Scientist: The target is a STAS/SEC14 domain-containing protein from Plesiocystis pacifica, possibly just one domain of it, and the binder is an 89-residue helical minibinder.

Target: MSQVPRAPLVWQKSPVFSPTQTGPLDFVVSENLPPQPLTALVGLPPRPSPAARTQTVLRGAGWLLASGAFAVPGGCWHIRVRRQEYEGAETWGALLEGLIEHSEVEGERAIYLDLEKAPRISGLEATEALGALLAHCEAKGWPVAVVIAGDLIQKARVLRLLGHHAPLTARCVMSRAAALRWLKLAPRLAAL

Starting binder: DEEEKRERVARRLRRMLLRLIDAEEEEDSELLWELMVAFYRFFKKNWELIPVKSFEGMMRILREEITNEAMRRLIEEIEEEFERLHRRR

Structure prediction before any mutation:
């Protein structure tokens, strides 16, 4: 029970968050992340902060949902799913509930969905649950960048889901740069 | 219904624009050319249903995303044709 009860709205406050229990904690555990957003490191303008507010960070078995990940129009949620502790449909259901619960407060309107270390999407219930998350984002007009590794089977499965549930808002990409290009482009396309 | 028709045209143009961007990223020059010609033909057939600001936004996106020199010239020809069509009115 060594974890500190977390009010993880401050992205750097959880030292007990350490990677001791699993490998999927590395992104948020990094207090070595600079206090500035990643976009400042690559020369992009930082996202304006309307007030001194804390980052929302939610975690569950095999998944992470964090606000304020990148400086893109309308803000960006970072979702990461890892094979360890992945619970299929329950994982996607928890992520969707988290998005619904926190979207009014955070104002983020885009999704960086990191599946680079996720299991291949399989099983009817899990596939339908991910589809529901994608469809929710499509109905809201929220662009989604689904980032995968070089797994062609996973790519085919993701493309099928996107075509069915989110044809205008979601794209499957294989790099962070491609994901950010899409998230910046999509609002301009929606405004046409 | 006239509004329904405008919405169908807008959705089709958005999908065509996405295909153009994908073809450019894949460096598929033959597909990119075919898609640009299809885009131009669709535009000429439906230009009255396309708001001016939407067209200008689409062309700005294409100029920024398409680096192929032959395609940039075609984009310019489409923009010039759009201006001619609107001037005729």
């Amino acid at each position: 029970m060594s974890q500190v009860p977390r009010a993880p709205l401050v992205w750097q406050k959880s030292p007990v968050f350490s990677p001791t229990q699993t490998g999927p904690l590395d992104f948020v555990v990094s207090e070595n992340l600079p206090p500035q957003p990643l976009t400042a490191l690559v020369g992009l303008p930082p996202r304006p902060s309307p007030a001194a507010r804390t980052q929302t960070v939610l975690r569950g078995a095999g998944w992470l949902l964090a606000s304020g990940a990148f400086a893109v129009p309308g803000g960006c949620w970072h979702i990461r799913v890892r094979r360890q502790e992945y619970e299929g449909a329950e994982t996607w259901g928890a992520l969707l509930e988290g998005l619904i619960e926190h979207s009014e407060v955070e104002g983020e309107r885009a999704i960086y969905l990191d599946l680079e270390k996720a299991p291949r999407i399989s099983g009817l219930e899990a596939t339908e649950a991910l589809g529901a998350l994608l469809a929710h984002c499509e109905a809201k007009g929220w662009p989604v960048a689904v980032v995968i590794a070089g797994d062609l089977i996973q790519k085919a499965r993701v493309l099928r889901l996107l075509g069915h549930h989110a044809p205008l808002t979601a794209r499957c990409v294989m790099s962070r740069a491609a994901a950010l290009r899409w998230l910046k482009l999509a609002p301009r396309l929606a405004a046409l | 219904d006239e509004e329904e028709k405008r919405e169908r045209v807008a959705r089709r143009l958005r999908r065509m624009l996405l295909r153009l961007i994908d073809a450019e990223e894949e460096e598929d020059s033959e597909l990119l050319w075919e898609l640009m010609v299809a885009f131009y033909r669709f535009f000429k057939k439906n230009w009255e249903l396309i708001p001016v600001k939407s067209f200008e936004g689409m062309m700005r996106i294409l100029r920024e995303e398409i680096t192929n020199e032959a395609m940039r010239r075609l984009i310019e020809e489409i923009e010039e044709e759009f201006e001619r069509l609107h001037r005729r009115r």

Where is the site?

Colleague: Near the target's C-terminus. Binder helices 1 and 3 meet a hydrophobic patch of target L168, W182, L185, L189 and L192, and form salt bridges with target R171, R181 and R188. Every structure here is computed, and every verdict on binding comes from prediction rather than measurement.

Scientist: The first round is G57→E. Does it make a worse binder than the start?

Colleague: No, it is predicted to bind better, and becomes the running best. The helix 3 glycine only grazes target L192. Glutamate rests against that leucine and forms a salt bridge with target R188, which probably explains the gain, though the binder also shifts.

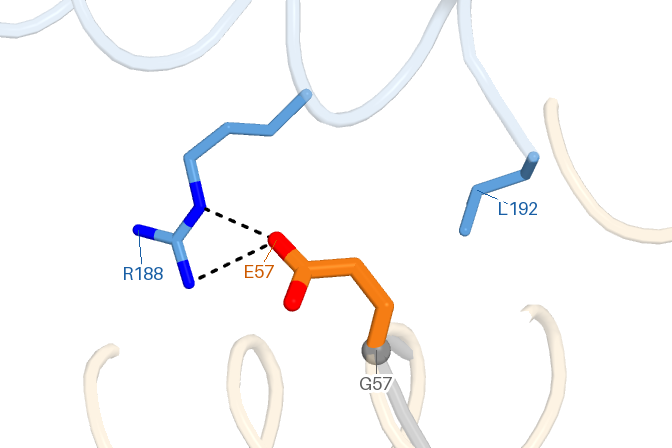
G57→E beside target R188 and L192, with the old side chain gray, the new one orange and target residues blue. These views use one predicted model apiece and draw its polar contacts as dashes; the description keeps to bonds found in a majority of the models.

Scientist: How does R60→K change affinity?

Colleague: It probably leaves it unchanged, so R60 stays. This helix 3 arginine hardly reaches target R188. Lysine sits close to it, positive beside positive, offering no obvious attraction.

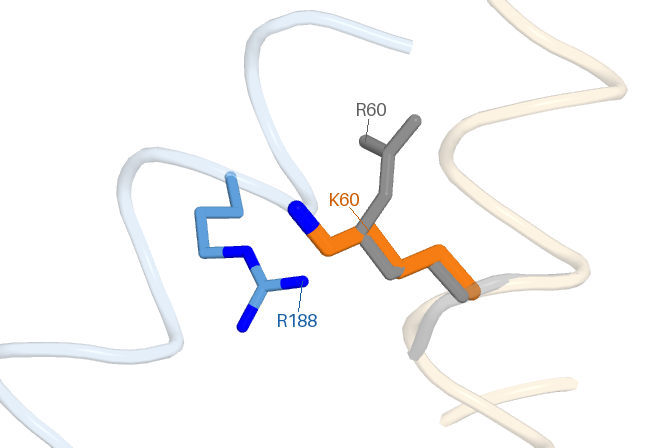
R60→K beside target R188.

Scientist: How would binding shift with E24→Q + I61→T?

Colleague: It would likely weaken sharply, so neither is kept. Binder E24 has no stable contact, whereas I61 lies against target L185, R188 and L189. The variant cannot be placed reliably. I suspect the smaller, polar threonine serves those leucines poorly, but the swaps aren't separated.

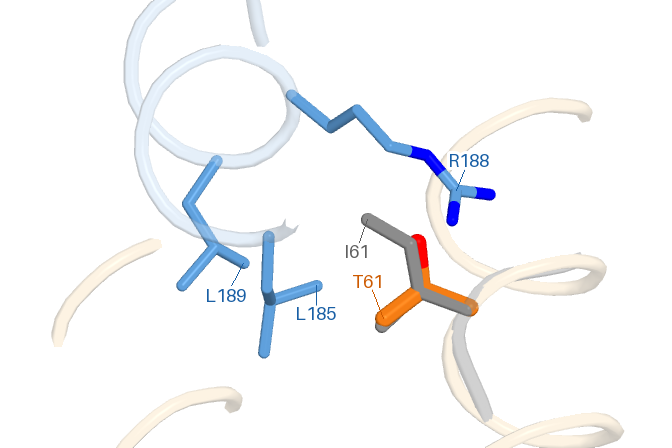
I61→T overlaid on the earlier pose, with target L185, R188 and L189.

Scientist: Would E25→Y be preferred over the running best?

Colleague: No, the predictions are about level, and E25 stays. In the current pose this helix 1 glutamate has no lasting partner. Tyrosine hydrogen-bonds to target R181, with no evident benefit.

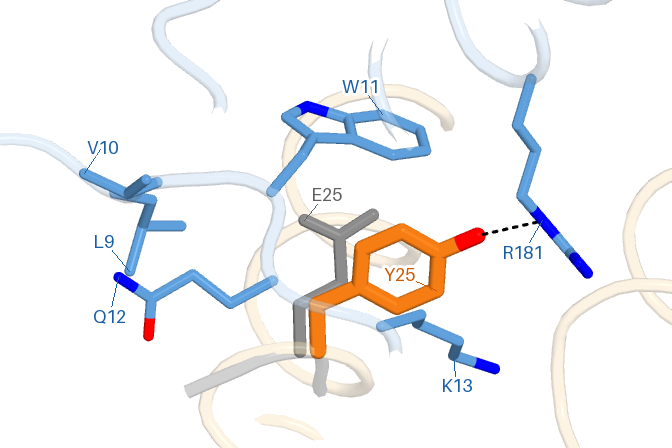
E25→Y with target R181 and the stretch from L9 to K13.

Scientist: Tell me plainly whether A10→I helps or harms.

Colleague: It helps, by prediction, and is carried forward. Alanine on helix 1 just brushes target L192, while isoleucine packs against it. The larger side chain probably buries more of that leucine.

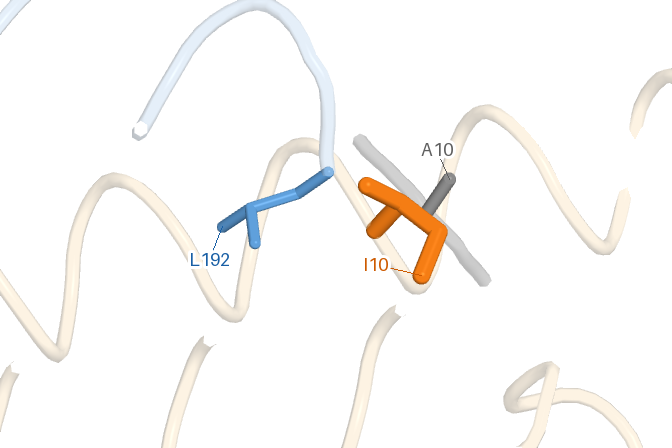
A10→I beside target L192.

Scientist: Is the binder worse after L18→I?

Colleague: No, modelled binding improves, and it joins the running best. The helix 1 leucine contacts target W182 and L189; isoleucine keeps both and adds L168. The pose adjusts, bringing binder R14 onto target A190 and binder E26 into a salt bridge with target K155. The size is unchanged, so shape seems to matter here.

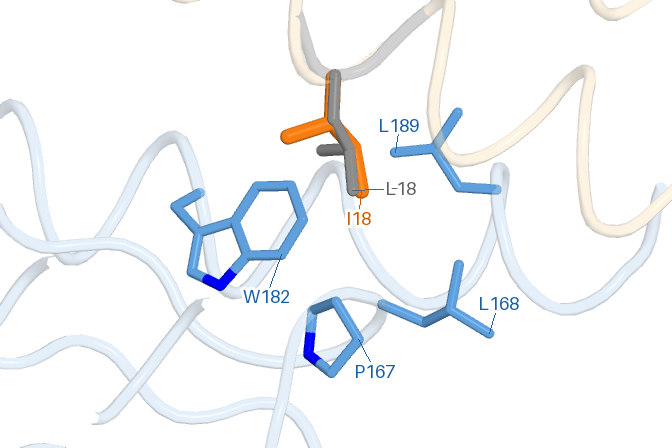
L18→I with target P167, L168, W182 and L189.

Scientist: What does R60→W do to affinity?

Colleague: It probably lowers it, so R60 stays. Tryptophan removes the like charge near target R188 but scarcely touches that residue, and binder I18 comes off target L189. Since lysine is tolerated, the ring's bulk may be unsettling the fit.

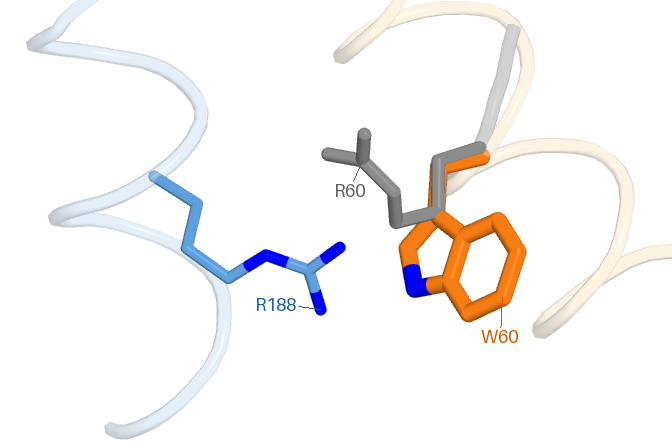
R60→W beside target R188.

Scientist: How would binding respond to I18→V + E27→Y?

Colleague: It would likely fall a long way, and both are dropped. Binder I18 spans target L168, W182 and L189, while E27, in a loop, holds nothing consistently. No trustworthy pose emerges. Valine may be too short for the patch, though the tyrosine could also be responsible.

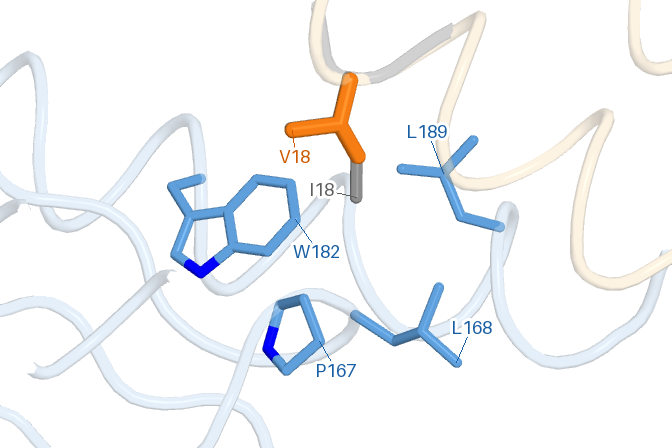
I18→V overlaid on the earlier pose, with target P167, L168, W182 and L189.

Scientist: Would M71→Q be favored over the running best?

Colleague: No, neither is expected to bind better, so M71 remains. It lies on helix 4, and neither side chain keeps contact with the target.

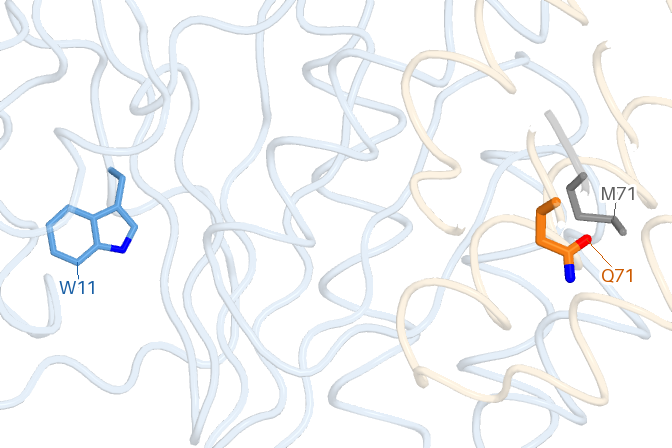
M71→Q with target W11.

Scientist: Does I18→L + E34→S + R41→H help or harm?

Colleague: It harms predicted binding and is set aside. The helix 2 positions, 34 and 41, stay off the target. Leucine at 18 keeps target W182 and L189 but loses L168, and binder E26 parts from target K155. That mirrors the round with L18→I alone, making position 18 the likely cause.

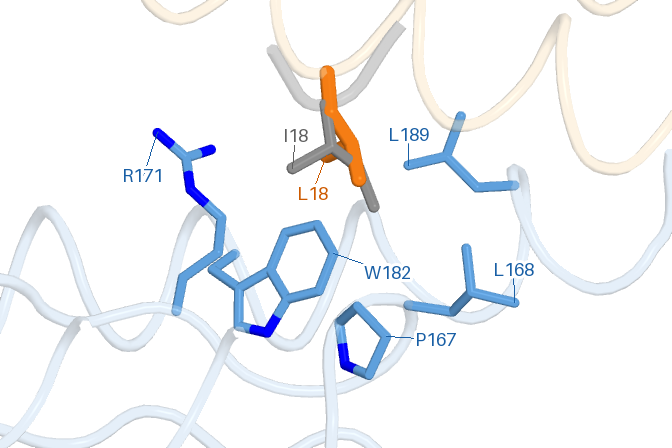
I18→L with target P167, L168, R171, W182 and L189.

Scientist: Is R15→E + E65→A + A70→L a worse binder than the running best?

Colleague: Yes, it is predicted to be, so none is kept. Binder R15, on helix 1, leans on target L168, and E65, on helix 3, pairs with target R181; their replacements do neither. Position 70 stays clear. Binder R14 and I18 also leave L168, so uncovering that leucine may be part of the cost.

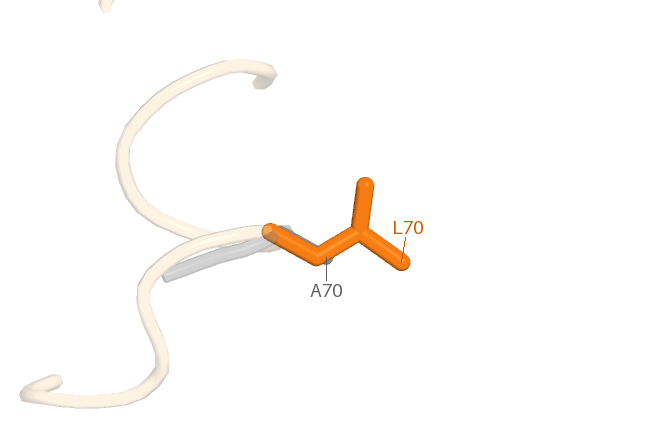
A70→L, with no target residue near enough to draw.

Scientist: How does E30→Q + E65→F affect affinity?

Colleague: It probably reduces it, and the running best stands. Position 30 has no stable contact either way. Phenylalanine trades the salt bridge with target R181 for packing on L185. The binder moves, losing its R14 contact with target L168, its bridge to K155 and its S54 hydrogen bond to the L192 backbone. Those losses may outweigh the new packing.

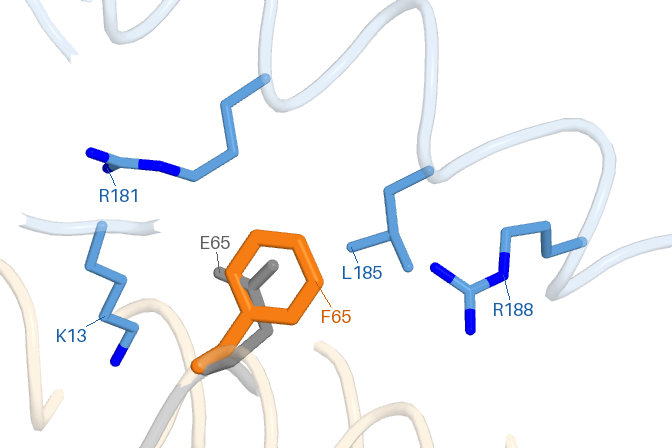
E65→F with target K13, R181, L185 and R188.

Scientist: What if the binder takes on R14→W + W33→L + A70→Y?

Colleague: Binding would likely weaken greatly, so all are discarded. Binder R14 lies across target L168, L189 and A190 and hydrogen-bonds to the L189 backbone. Tryptophan keeps the packing without that bond. Position 33 loses a glancing touch on target V4, and 70 remains out of contact. The hydrogen bond is a plausible culprit, though replacing W33 could also disturb the fold.

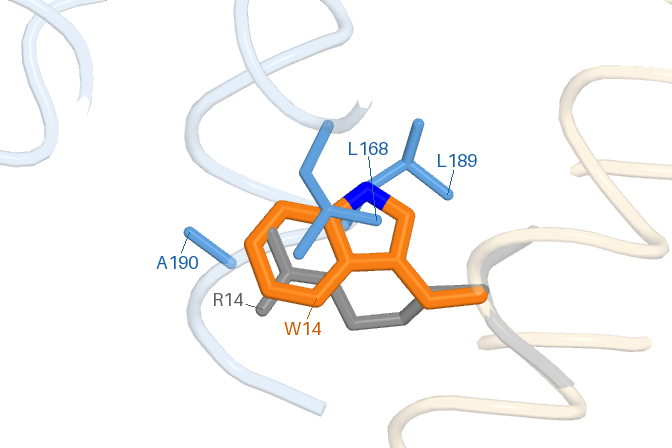
R14→W with target L168, L189 and A190.

Scientist: Would I21→L + E26→D + E34→K be preferred?

Colleague: Yes, it is expected to bind better and becomes the running best. On helix 1, I21 only skims target R171 and L185; leucine packs on W182 and L185, with a backbone hydrogen bond to R171. Aspartate preserves the bridge to target K155, and position 34 stays away. The contacts point toward L21, but no swap can claim the credit alone.

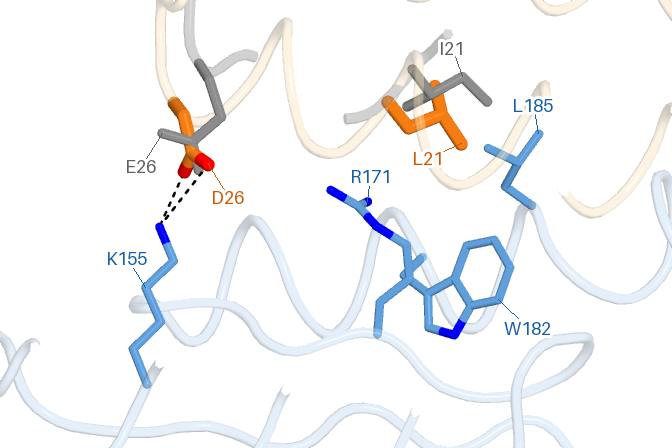
I21→L + E26→D with target K155, R171, W182 and L185.

Scientist: Plainly, does I10→K + D26→R + E65→W help or harm?

Colleague: It harms predicted binding badly, and none survives. Lysine nearly lets go of target L192, where isoleucine sits snugly. Arginine loses the bridge to target K155, as expected of like charges. Tryptophan lies on target R181 and L185 without glutamate's salt bridge. Binder R14 also loses its hydrogen bond to L189. Any of these could contribute.

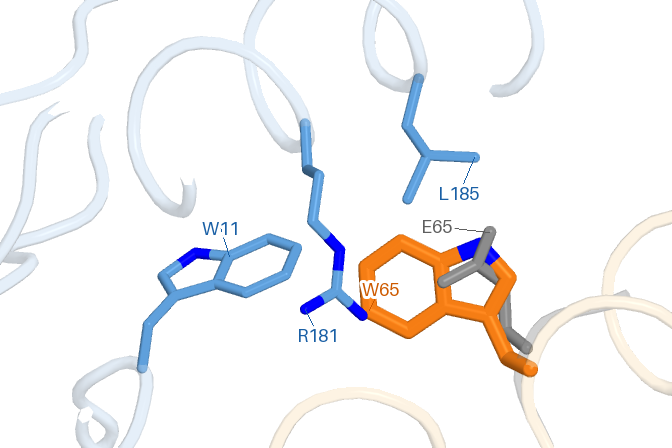
E65→W with target W11, R181 and L185.

Scientist: Does R15→L + E65→I leave the binder worse?

Colleague: No, it binds better in the prediction, and both are adopted. Leucine covers target P167 and L168 as arginine does, perhaps suiting them better because it is uncharged. Isoleucine gives up the bridge to target R181 and the packing on L185, while binder E24 now pairs with R181. So an acid at 65 appears dispensable, though I can't divide the credit.

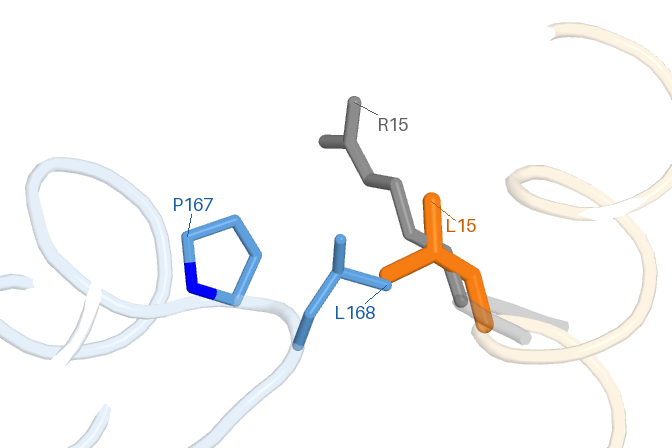
R15→L with target P167 and L168.

Scientist: How does M58→N change affinity?

Colleague: It probably lowers it steeply, so M58 stays. Both side chains reach from helix 3 to target L192, but asparagine is shorter and polar, a poorer partner for leucine. Binder I10 also slips off L192, and both I18 and the R14 hydrogen bond leave target L189. Methionine seems to support the surrounding fit.

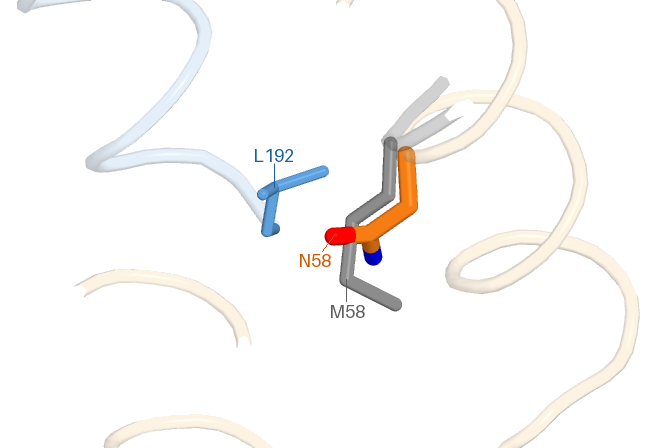
M58→N beside target L192.

Scientist: How would binding shift with L17→I?

Colleague: It would probably hold steady, and L17 is retained. Either side chain packs from helix 1 onto target L189. Binder I18 loses that leucine while S54 gains packing on target L192, changes that may offset each other.

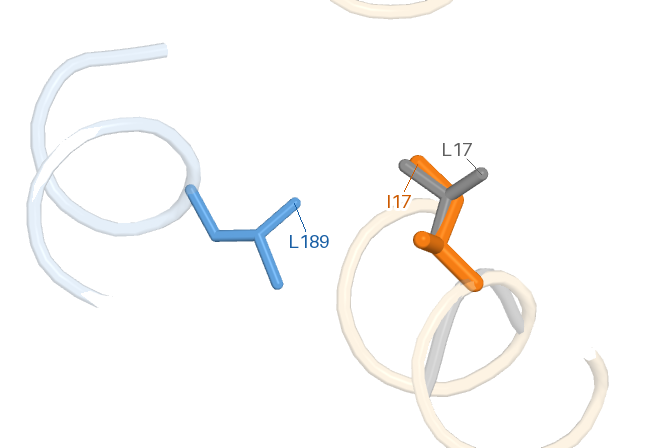
L17→I beside target L189.

Scientist: Which design is best overall?

Colleague: The one carrying A10→I + R15→L + L18→I + I21→L + E26→D + E34→K + G57→E + E65→I. It is predicted to bind far better than the start, with a confidently modelled interface.

Final binder: DEEEKRERVIRRLRLMLIRLLDAEEDEDSELLWKLMVAFYRFFKKNWELIPVKSFEEMMRILREIITNEAMRRLIEEIEEEFERLHRRR

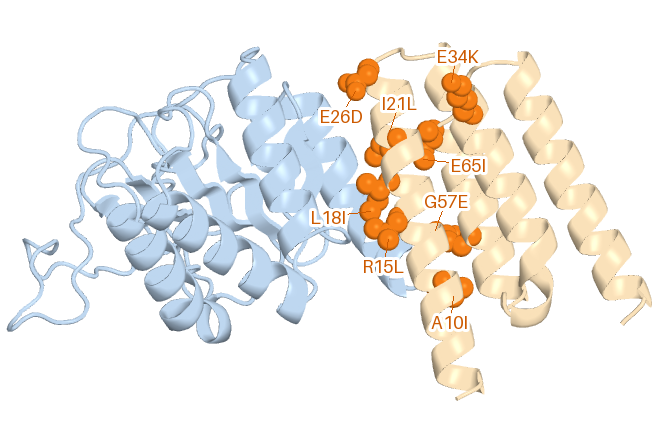
The final complex, with the target pale blue, the binder pale orange and side chains that differ from the start as orange spheres.

Scientist: What does this target want from a binder?

Colleague: The predictions favor hydrophobic side chains from helices 1 and 3 over its leucine-rich patch. Binder I10 and M58 cover target L192, and isoleucine at 18 spans L168, W182 and L189. Those choices have single-swap support, and 17 accepts leucine or isoleucine. Less certainly, they favor leucine at 15 and 21, I61 against target L185 and L189, and R14 bonding to the L189 backbone.

Around the patch, they favor acids facing the target's positive residues: binder E57 and E64 at R188, D22 and E25 at R171, E24 and E25 at R181, and D26 at K155. Only E57 shows a predicted gain on its own, and E25 is replaceable by tyrosine.

They argue against asparagine at 58 and tryptophan at 60. On evidence from combined swaps only, also avoid threonine at 61, valine at 18, lysine at 10, glutamate at 15, arginine at 26 and aromatic rings at 14 or 65.